The target is a DUF47 family protein from Mesorhizobium: MTKKDSSAARTRAISAAVRRFPQFELAIYRLMDRSESFRDMCEELADAEFALSKVDEIRLELREPRRVEWEELVDRLVDEVGAVLNTDAVRKSATTPWPPR

The starting design is a 93-residue minibinder: GLEEFEREVKRFVKRAKKKPDPAGMKELLLRMLAAAQAKPPSADRDRLEKALRIMIEMAAFAKELGDRDFFLQVLSYFQAAFSSFVRFMRANS

In silico complex, binder last:
Amino acid sequence: MTKKDSSAARTRAISAAVRRFPQFELAIYRLMDRSESFRDMCEELADAEFALSKVDEIRLELREPRRVEWEELVDRLVDEVGAVLNTDAVRKSATTPWPPR
Amino acid sequence: GLEEFEREVKRFVKRAKKKPDPAGMKELLLRMLAAAQAKPPSADRDRLEKALRIMIEMAAFAKELGDRDFFLQVLSYFQAAFSSFVRFMRANS
């Protein structure tokens, strides 16, 4: 994999996540650098959305079943990404288990 | 071994940029999936299998679409999935 291809994949993954969760933009950048699993989720989301954007270009009889399949995948990935972002937000706002008084 | 497969994939990518080959891509992805499935269960294996299955569907869709530009974009995603596969196989050798 070339350096250019890796950078392009990262950019598409970030864009896909920020489009759905603009309120978490800074957290998305942070997690992209720190979590391979988060990076994979966002890349998969970008892949699924890209396929969905092309579904109207295939044969008519295939469009609806393929749209349903890609929409379902996008929905699951959005839920997964959202769960990670919300968990991250809670951790950042939580007090330590050993509260200094 | 894995090094020979890496060379095979690199040659495939070079050829596929000139002449789209969604069927060849799917074949390579299925071989990656089978190799990953031969390893002990783990969270890393589950994540890799999910990514490979998505790419298998992307390759099948690229064949249905028949569009060069879409295939080339899918090829970029394929290279990322392959990198994840190589990391997984090395960690579980």

The site is largely helical. It combines an acidic stretch, including the target's E36, D40, E43, E44, D47 and E80, with a more hydrophobic patch around its F50, A51, I58, W70 and L73. The binder faces it with helices 3 and 4. All structures and binding outcomes here are computed, and none is measured. Each mutant is built on the template, meaning the best design so far, and compared with it.

Is complex formation favoured or disfavoured by R47Y? Strongly disfavoured, in the prediction. The binder's R47, on helix 3, rests against the target's S37, and with tyrosine there the binder cannot be placed reliably. Losing a positive charge beside an acidic surface is a plausible cause. The template keeps R47.

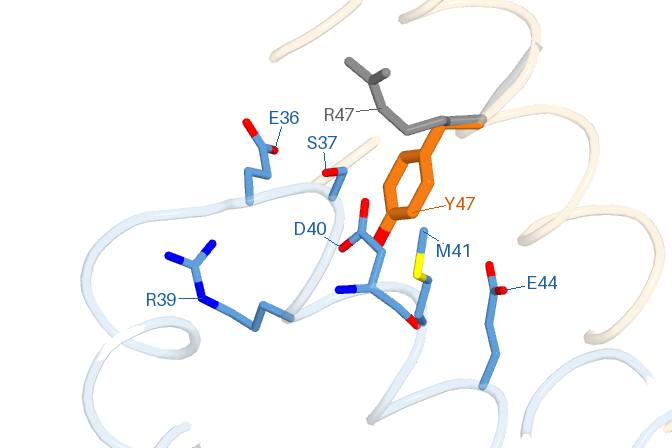
R47Y laid onto the template's pose, with the old side chain in gray, the new one in orange and the target's E36, S37, R39, D40, M41 and E44 in blue. Dashes in these pictures mark polar contacts in a single prediction; the text goes by what most predictions agree on, which may be fewer bonds.

Is E64G a substitution I'd regret ordering? Probably; predicted binding gets far worse. E64, on binder helix 3, lies against the target's L62 and R66 and forms a salt bridge with the latter. The mutant has no dependable modelled complex. Glycine removes the side chain and tends to loosen helices, and either effect could matter, so E64 stays.

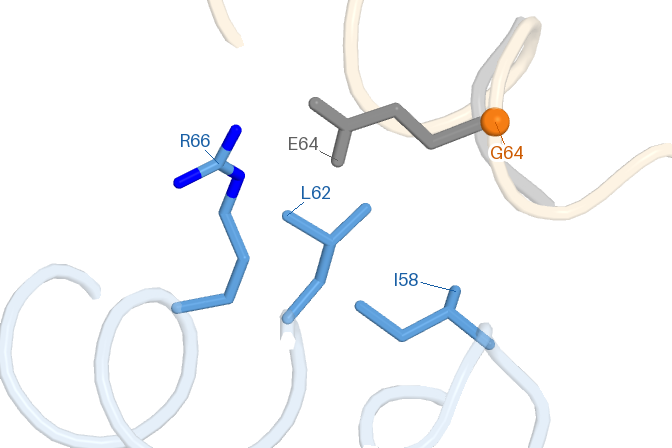
E64G laid onto the template's pose, beside the target's I58, L62 and R66.

Is binding diminished in the A51K mutant? No; it is predicted to be enhanced. The alanine on binder helix 3 only grazes the target's E44, whereas lysine reaches the target's D40, lying against it and forming a salt bridge. A long, positive side chain seems to exploit an acid that alanine cannot reach. This mutant becomes the template.

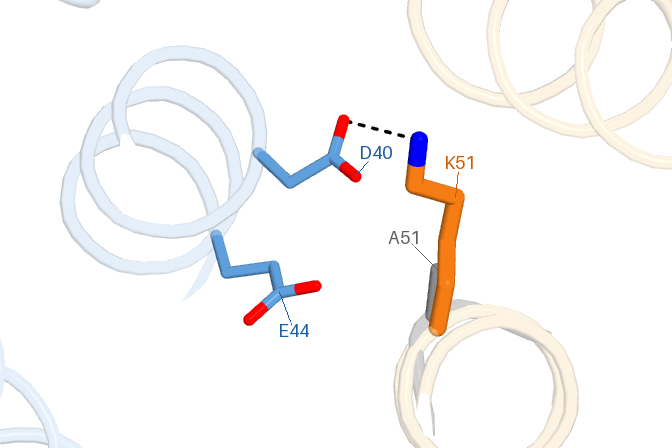
A51K with the target's D40 and E44.

Is K50Y likely to harm binding? Yes, the predicted harm is severe. K50, on binder helix 3, forms salt bridges with the target's E44 and E80. Tyrosine trades these for contact with the target's L73, and the binder's Q73 also loses touch with the target's R12. Hydrophobic contact appears to be poor compensation for charge pairing here, and K50 is retained.

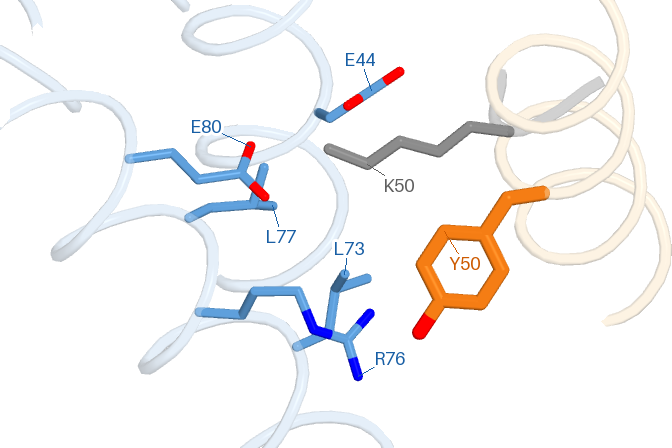
K50Y among the target's E44, L73, R76, L77 and E80.

Judge the F61M/F70A mutant: does binding drop? Yes, modelled binding drops, and the template stands. F61, on binder helix 3, nestles among the target's A51, K54, V55, I58 and W70, and methionine no longer reaches V55 or W70. F70, on binder helix 4, covers the target's F50, A51 and K54, whereas alanine merely brushes F50.

Elsewhere, the binder's I54 picks up the target's D47 and W70, and its M58 picks up the target's F50, while its Q73 parts from the target's R12. These shifts apparently cannot replace the aromatic rings, though the loss cannot be assigned to either substitution alone.

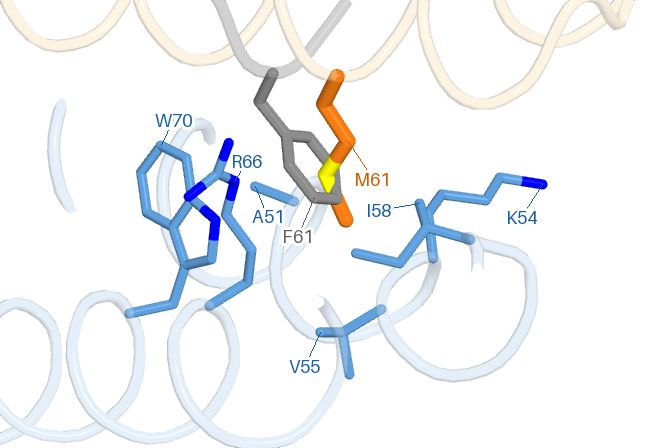
F61M with the target's A51, K54, V55, I58, R66 and W70.

Does E64D favour or disfavour complex formation? It is computed to disfavour it heavily, leaving no trustworthy bound arrangement. Aspartate keeps the charge of the binder's E64 but is one carbon shorter. Together with the glycine result, this suggests that reaching the target's L62 and R66 takes glutamate's length, although its greater liking for helices may also count. The template is unchanged.

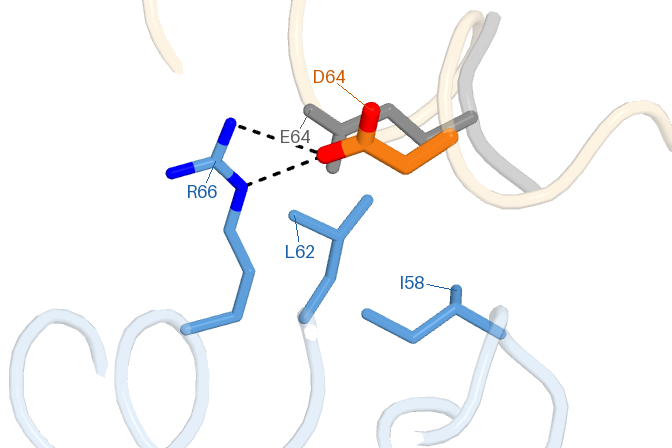
E64D near the target's I58, L62 and R66.

Would I regret ordering E64K/F70M? Probably; binding is expected to be much worse, and neither substitution is kept. The mutant's position on the target is uncertain, so only the old contacts offer clues. Lysine would put a positive charge by the target's R66, where a salt bridge was, and methionine would take the ring away from the target's F50, A51 and K54. Either could be responsible.

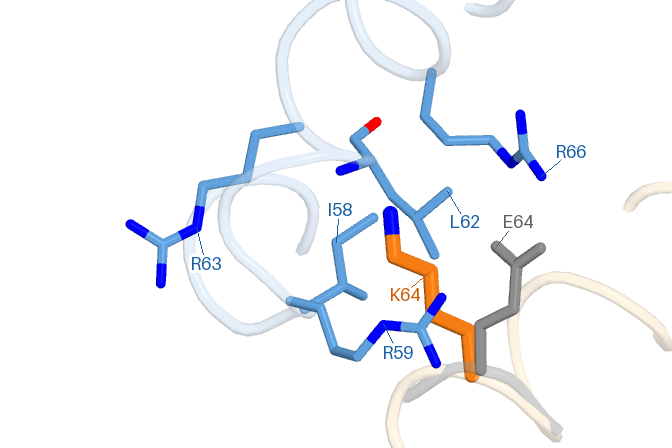
E64K laid onto the template's pose, with the target's I58, R59, L62, R63 and R66.

Is binding diminished in the L65W/F70Y mutant? Yes, greatly diminished in the prediction. L65, on binder helix 3, fits against the target's K54, E57 and I58, while the binder's F70 meets the target's F50, A51 and K54. Both replacements are larger and carry a polar group, so they may crowd this shared patch, but no reliable complex is available to show it. Both are dropped.

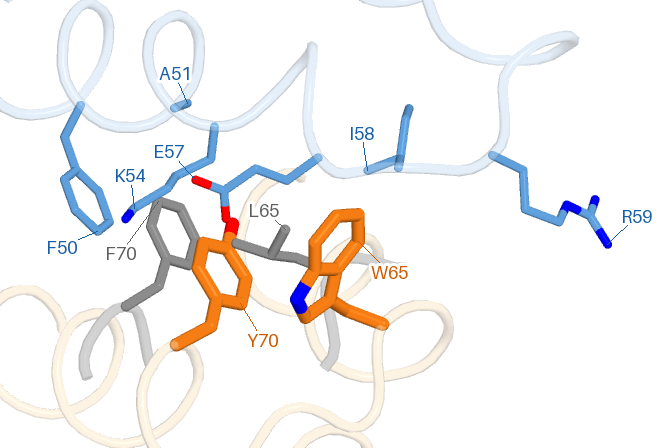
L65W/F70Y with the target's F50, A51, K54, E57, I58 and R59.

Is E57R/Q73F likely to harm binding? No, it is predicted to be highly beneficial. E57, on binder helix 3, touches the target's W70 but sits near the like-charged E69. Arginine hydrogen-bonds to the backbone of E69 and lies along the target's W70 and L73, though it approaches the target's positive R76. On binder helix 4, F73 keeps glutamine's contacts with the target's R12 and F50 and adds D47.

The binder's K51 no longer lies snugly against the target's D40, but their salt bridge survives. Relief of repulsion and a broader aromatic surface may both contribute to the gain, and the pair enters the template together.

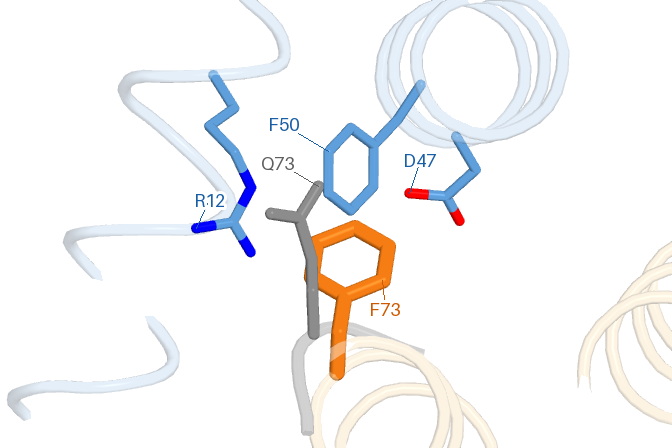
Q73F with the target's R12, D47 and F50.

Consider K51P: does binding drop? Yes, predicted binding falls. The binder's salt bridge to the target's D40 gives way to a glancing contact with E44, and the binder's Y77 loses the target's A9. Proline may also distort helix 3. Since alanine likewise fares worse than lysine, the charge pair looks useful, and K51 stays.

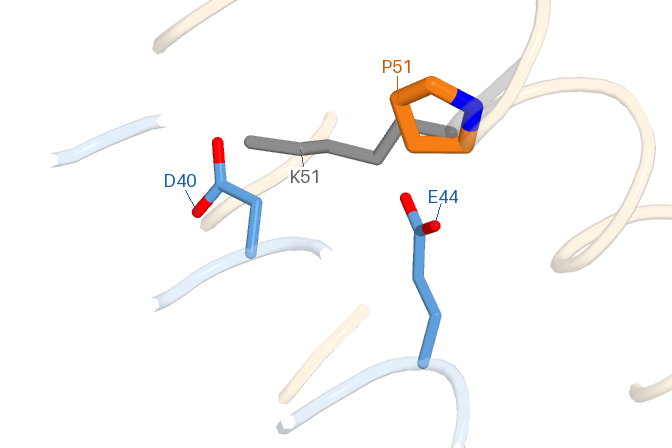
K51P beside the target's D40 and E44.

Is complex formation favoured or disfavoured by Y77R? Favoured, as modelled. Y77, on binder helix 4, contacts the target's A9, E43 and D47 and hydrogen-bonds to its R12. Arginine instead forms salt bridges with E43 and D47, which seem to outweigh having R12's positive charge nearby.

Meanwhile, the binder's R57 settles against the target's E69, its D67 is no longer close to the target's like-charged E57, and its F73 gives up the target's D47. R77 joins the template.

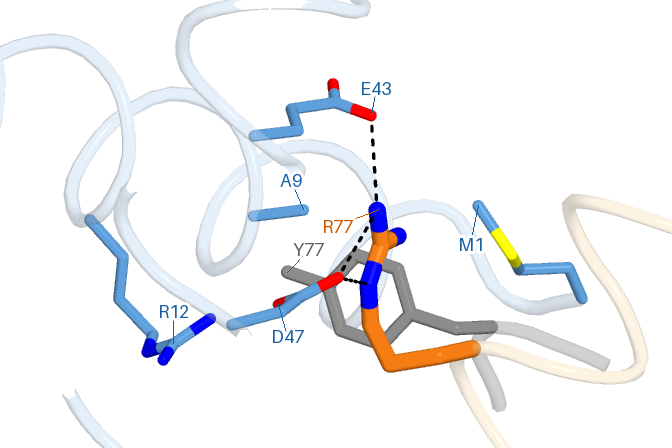
Y77R with the target's M1, A9, R12, E43 and D47.

Is I54V/F82H something I'd regret ordering? Not really; predicted binding is about the same. I54, on binder helix 3, presses against the target's E44 and L73, which the shorter valine only skims. Position 82, on binder helix 4, has no lasting target contact with either side chain. Some trimming at 54 seems tolerable, at least in this pairing, but neither substitution is carried forward.

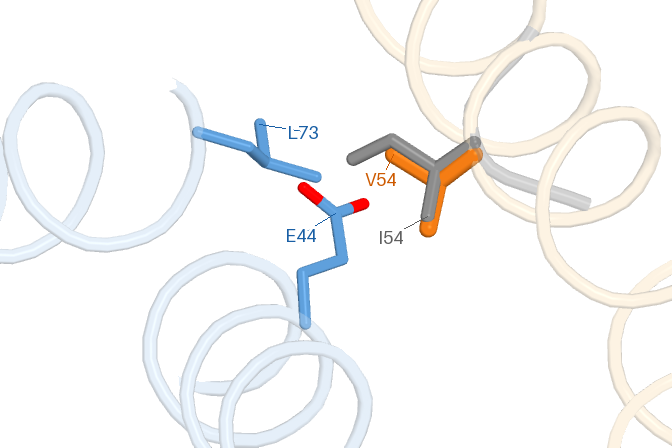
I54V with the target's E44 and L73.

Is binding diminished in the S76Q mutant? No, it is computed to be essentially undiminished. On binder helix 4, serine and glutamine alike make only faint contact with the target's M1 and D5. The added length seems to find no useful partner, and the template keeps serine.

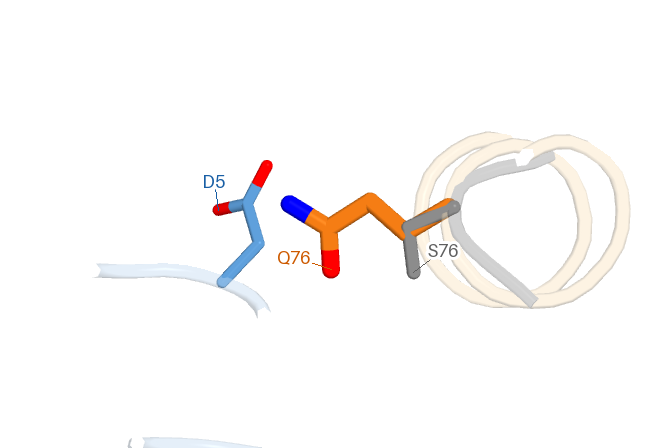
S76Q near the target's D5.

Is R57N likely to harm binding? No, the prediction is roughly neutral. The binder's asparagine still touches the target's W70 but gives up L73 and E69, including the backbone hydrogen bond. It also removes the like charge near the target's R76. These effects may cancel, or arginine's extra contacts may matter little, in which case the earlier gain could owe more to removing glutamate or adding F73. R57 remains.

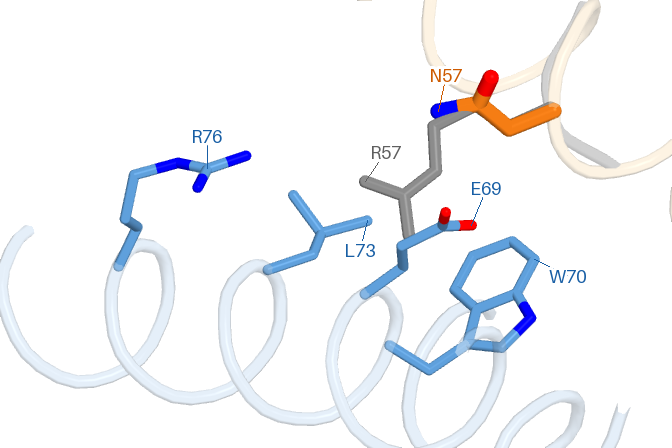
R57N with the target's E69, W70, L73 and R76.

Judge the A43P mutant: does binding drop? No, modelled binding holds about steady. Position 43, on binder helix 3, makes no persistent contact with the target before or after. Proline often disrupts helices, but any disturbance here apparently spares the interface. The template keeps alanine.

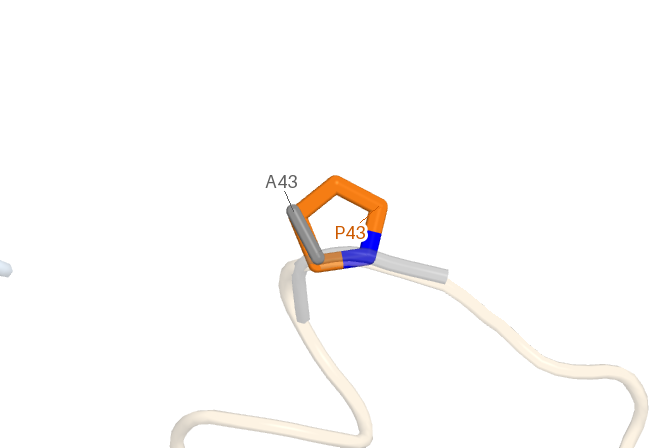
A43P, with no target residue near enough to be drawn.

Does G24K favour or disfavour complex formation? Neither; formation is predicted to be largely unaffected. On binder helix 2, neither glycine nor lysine engages the target steadily. An added positive charge seems to offer little without an acid in reach, and it is not adopted.

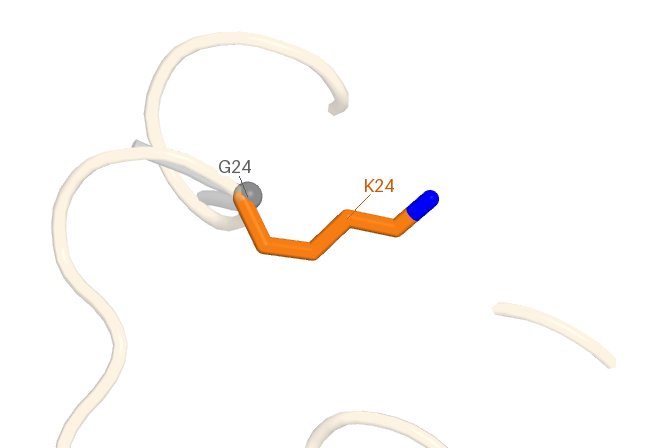
G24K, with no target residue close enough to show.

Would I regret ordering A80V? Not really; expected binding hardly changes. Both side chains, on binder helix 4, rest against M1 in a target loop. Valine's extra bulk brings no new partner, and A80 stays.

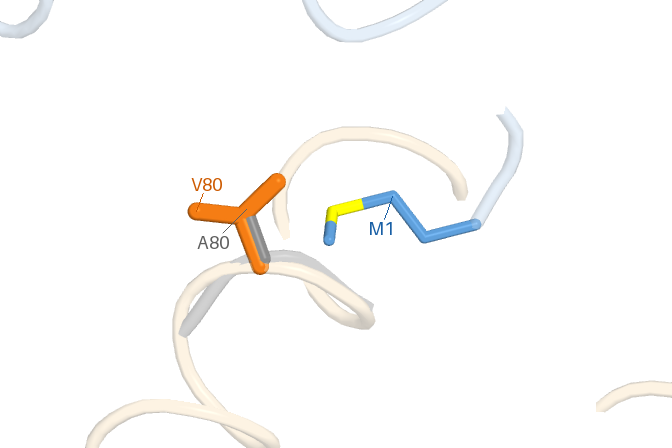
A80V against the target's M1.

Which design is best overall? It is A51K/E57R/Q73F/Y77R, which is predicted to bind far better than the start and has a confidently modelled interface. Its sequence is: GLEEFEREVKRFVKRAKKKPDPAGMKELLLRMLAAAQAKPPSADRDRLEKKLRIMIRMAAFAKELGDRDFFLFVLSRFQAAFSSFVRFMRANS

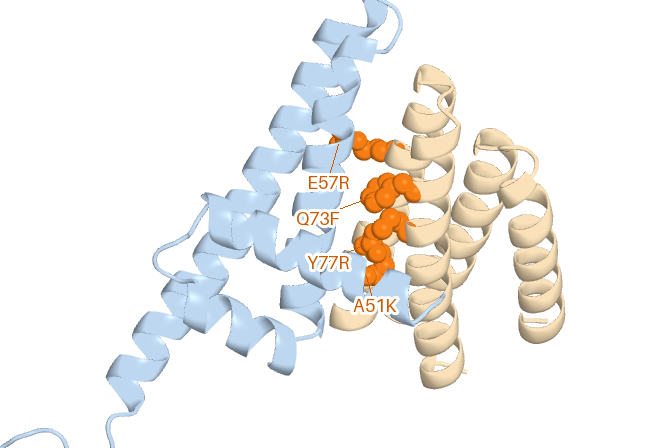
The whole final complex, with the target in pale blue, the binder in pale orange and the side chains of A51K/E57R/Q73F/Y77R as orange spheres.

What does this target want from a binder? The predictions favour long, positive side chains placed within reach of its acids. The binder's K50 pairs with the target's E44 and E80, K51 with D40, and R77 with E43 and D47. The binder's R47, beside the target's S37, also appears important. Where the target presents R66, the preference reverses: binder position 64 does better with glutamate than with glycine or even aspartate.

Over the hydrophobic patch, the predictions favour the binder's F61, L65, F70 and F73, although each is changed only alongside another substitution. The binder's M58 contacts the target's D47 and W70, and its R87 pairs with the target's E36, but neither is varied. Binder position 57 accepts arginine or asparagine about equally, and the substitutions tried at 24, 43, 54, 76, 80 and 82 make little predicted difference.

The predictions argue against tyrosine at binder positions 47 and 50, proline at 51, and shortening E64. With less certainty about the individual cause, they also argue against reversing the charge at 64, stripping the rings from 61 and 70, and enlarging 65 and 70 together.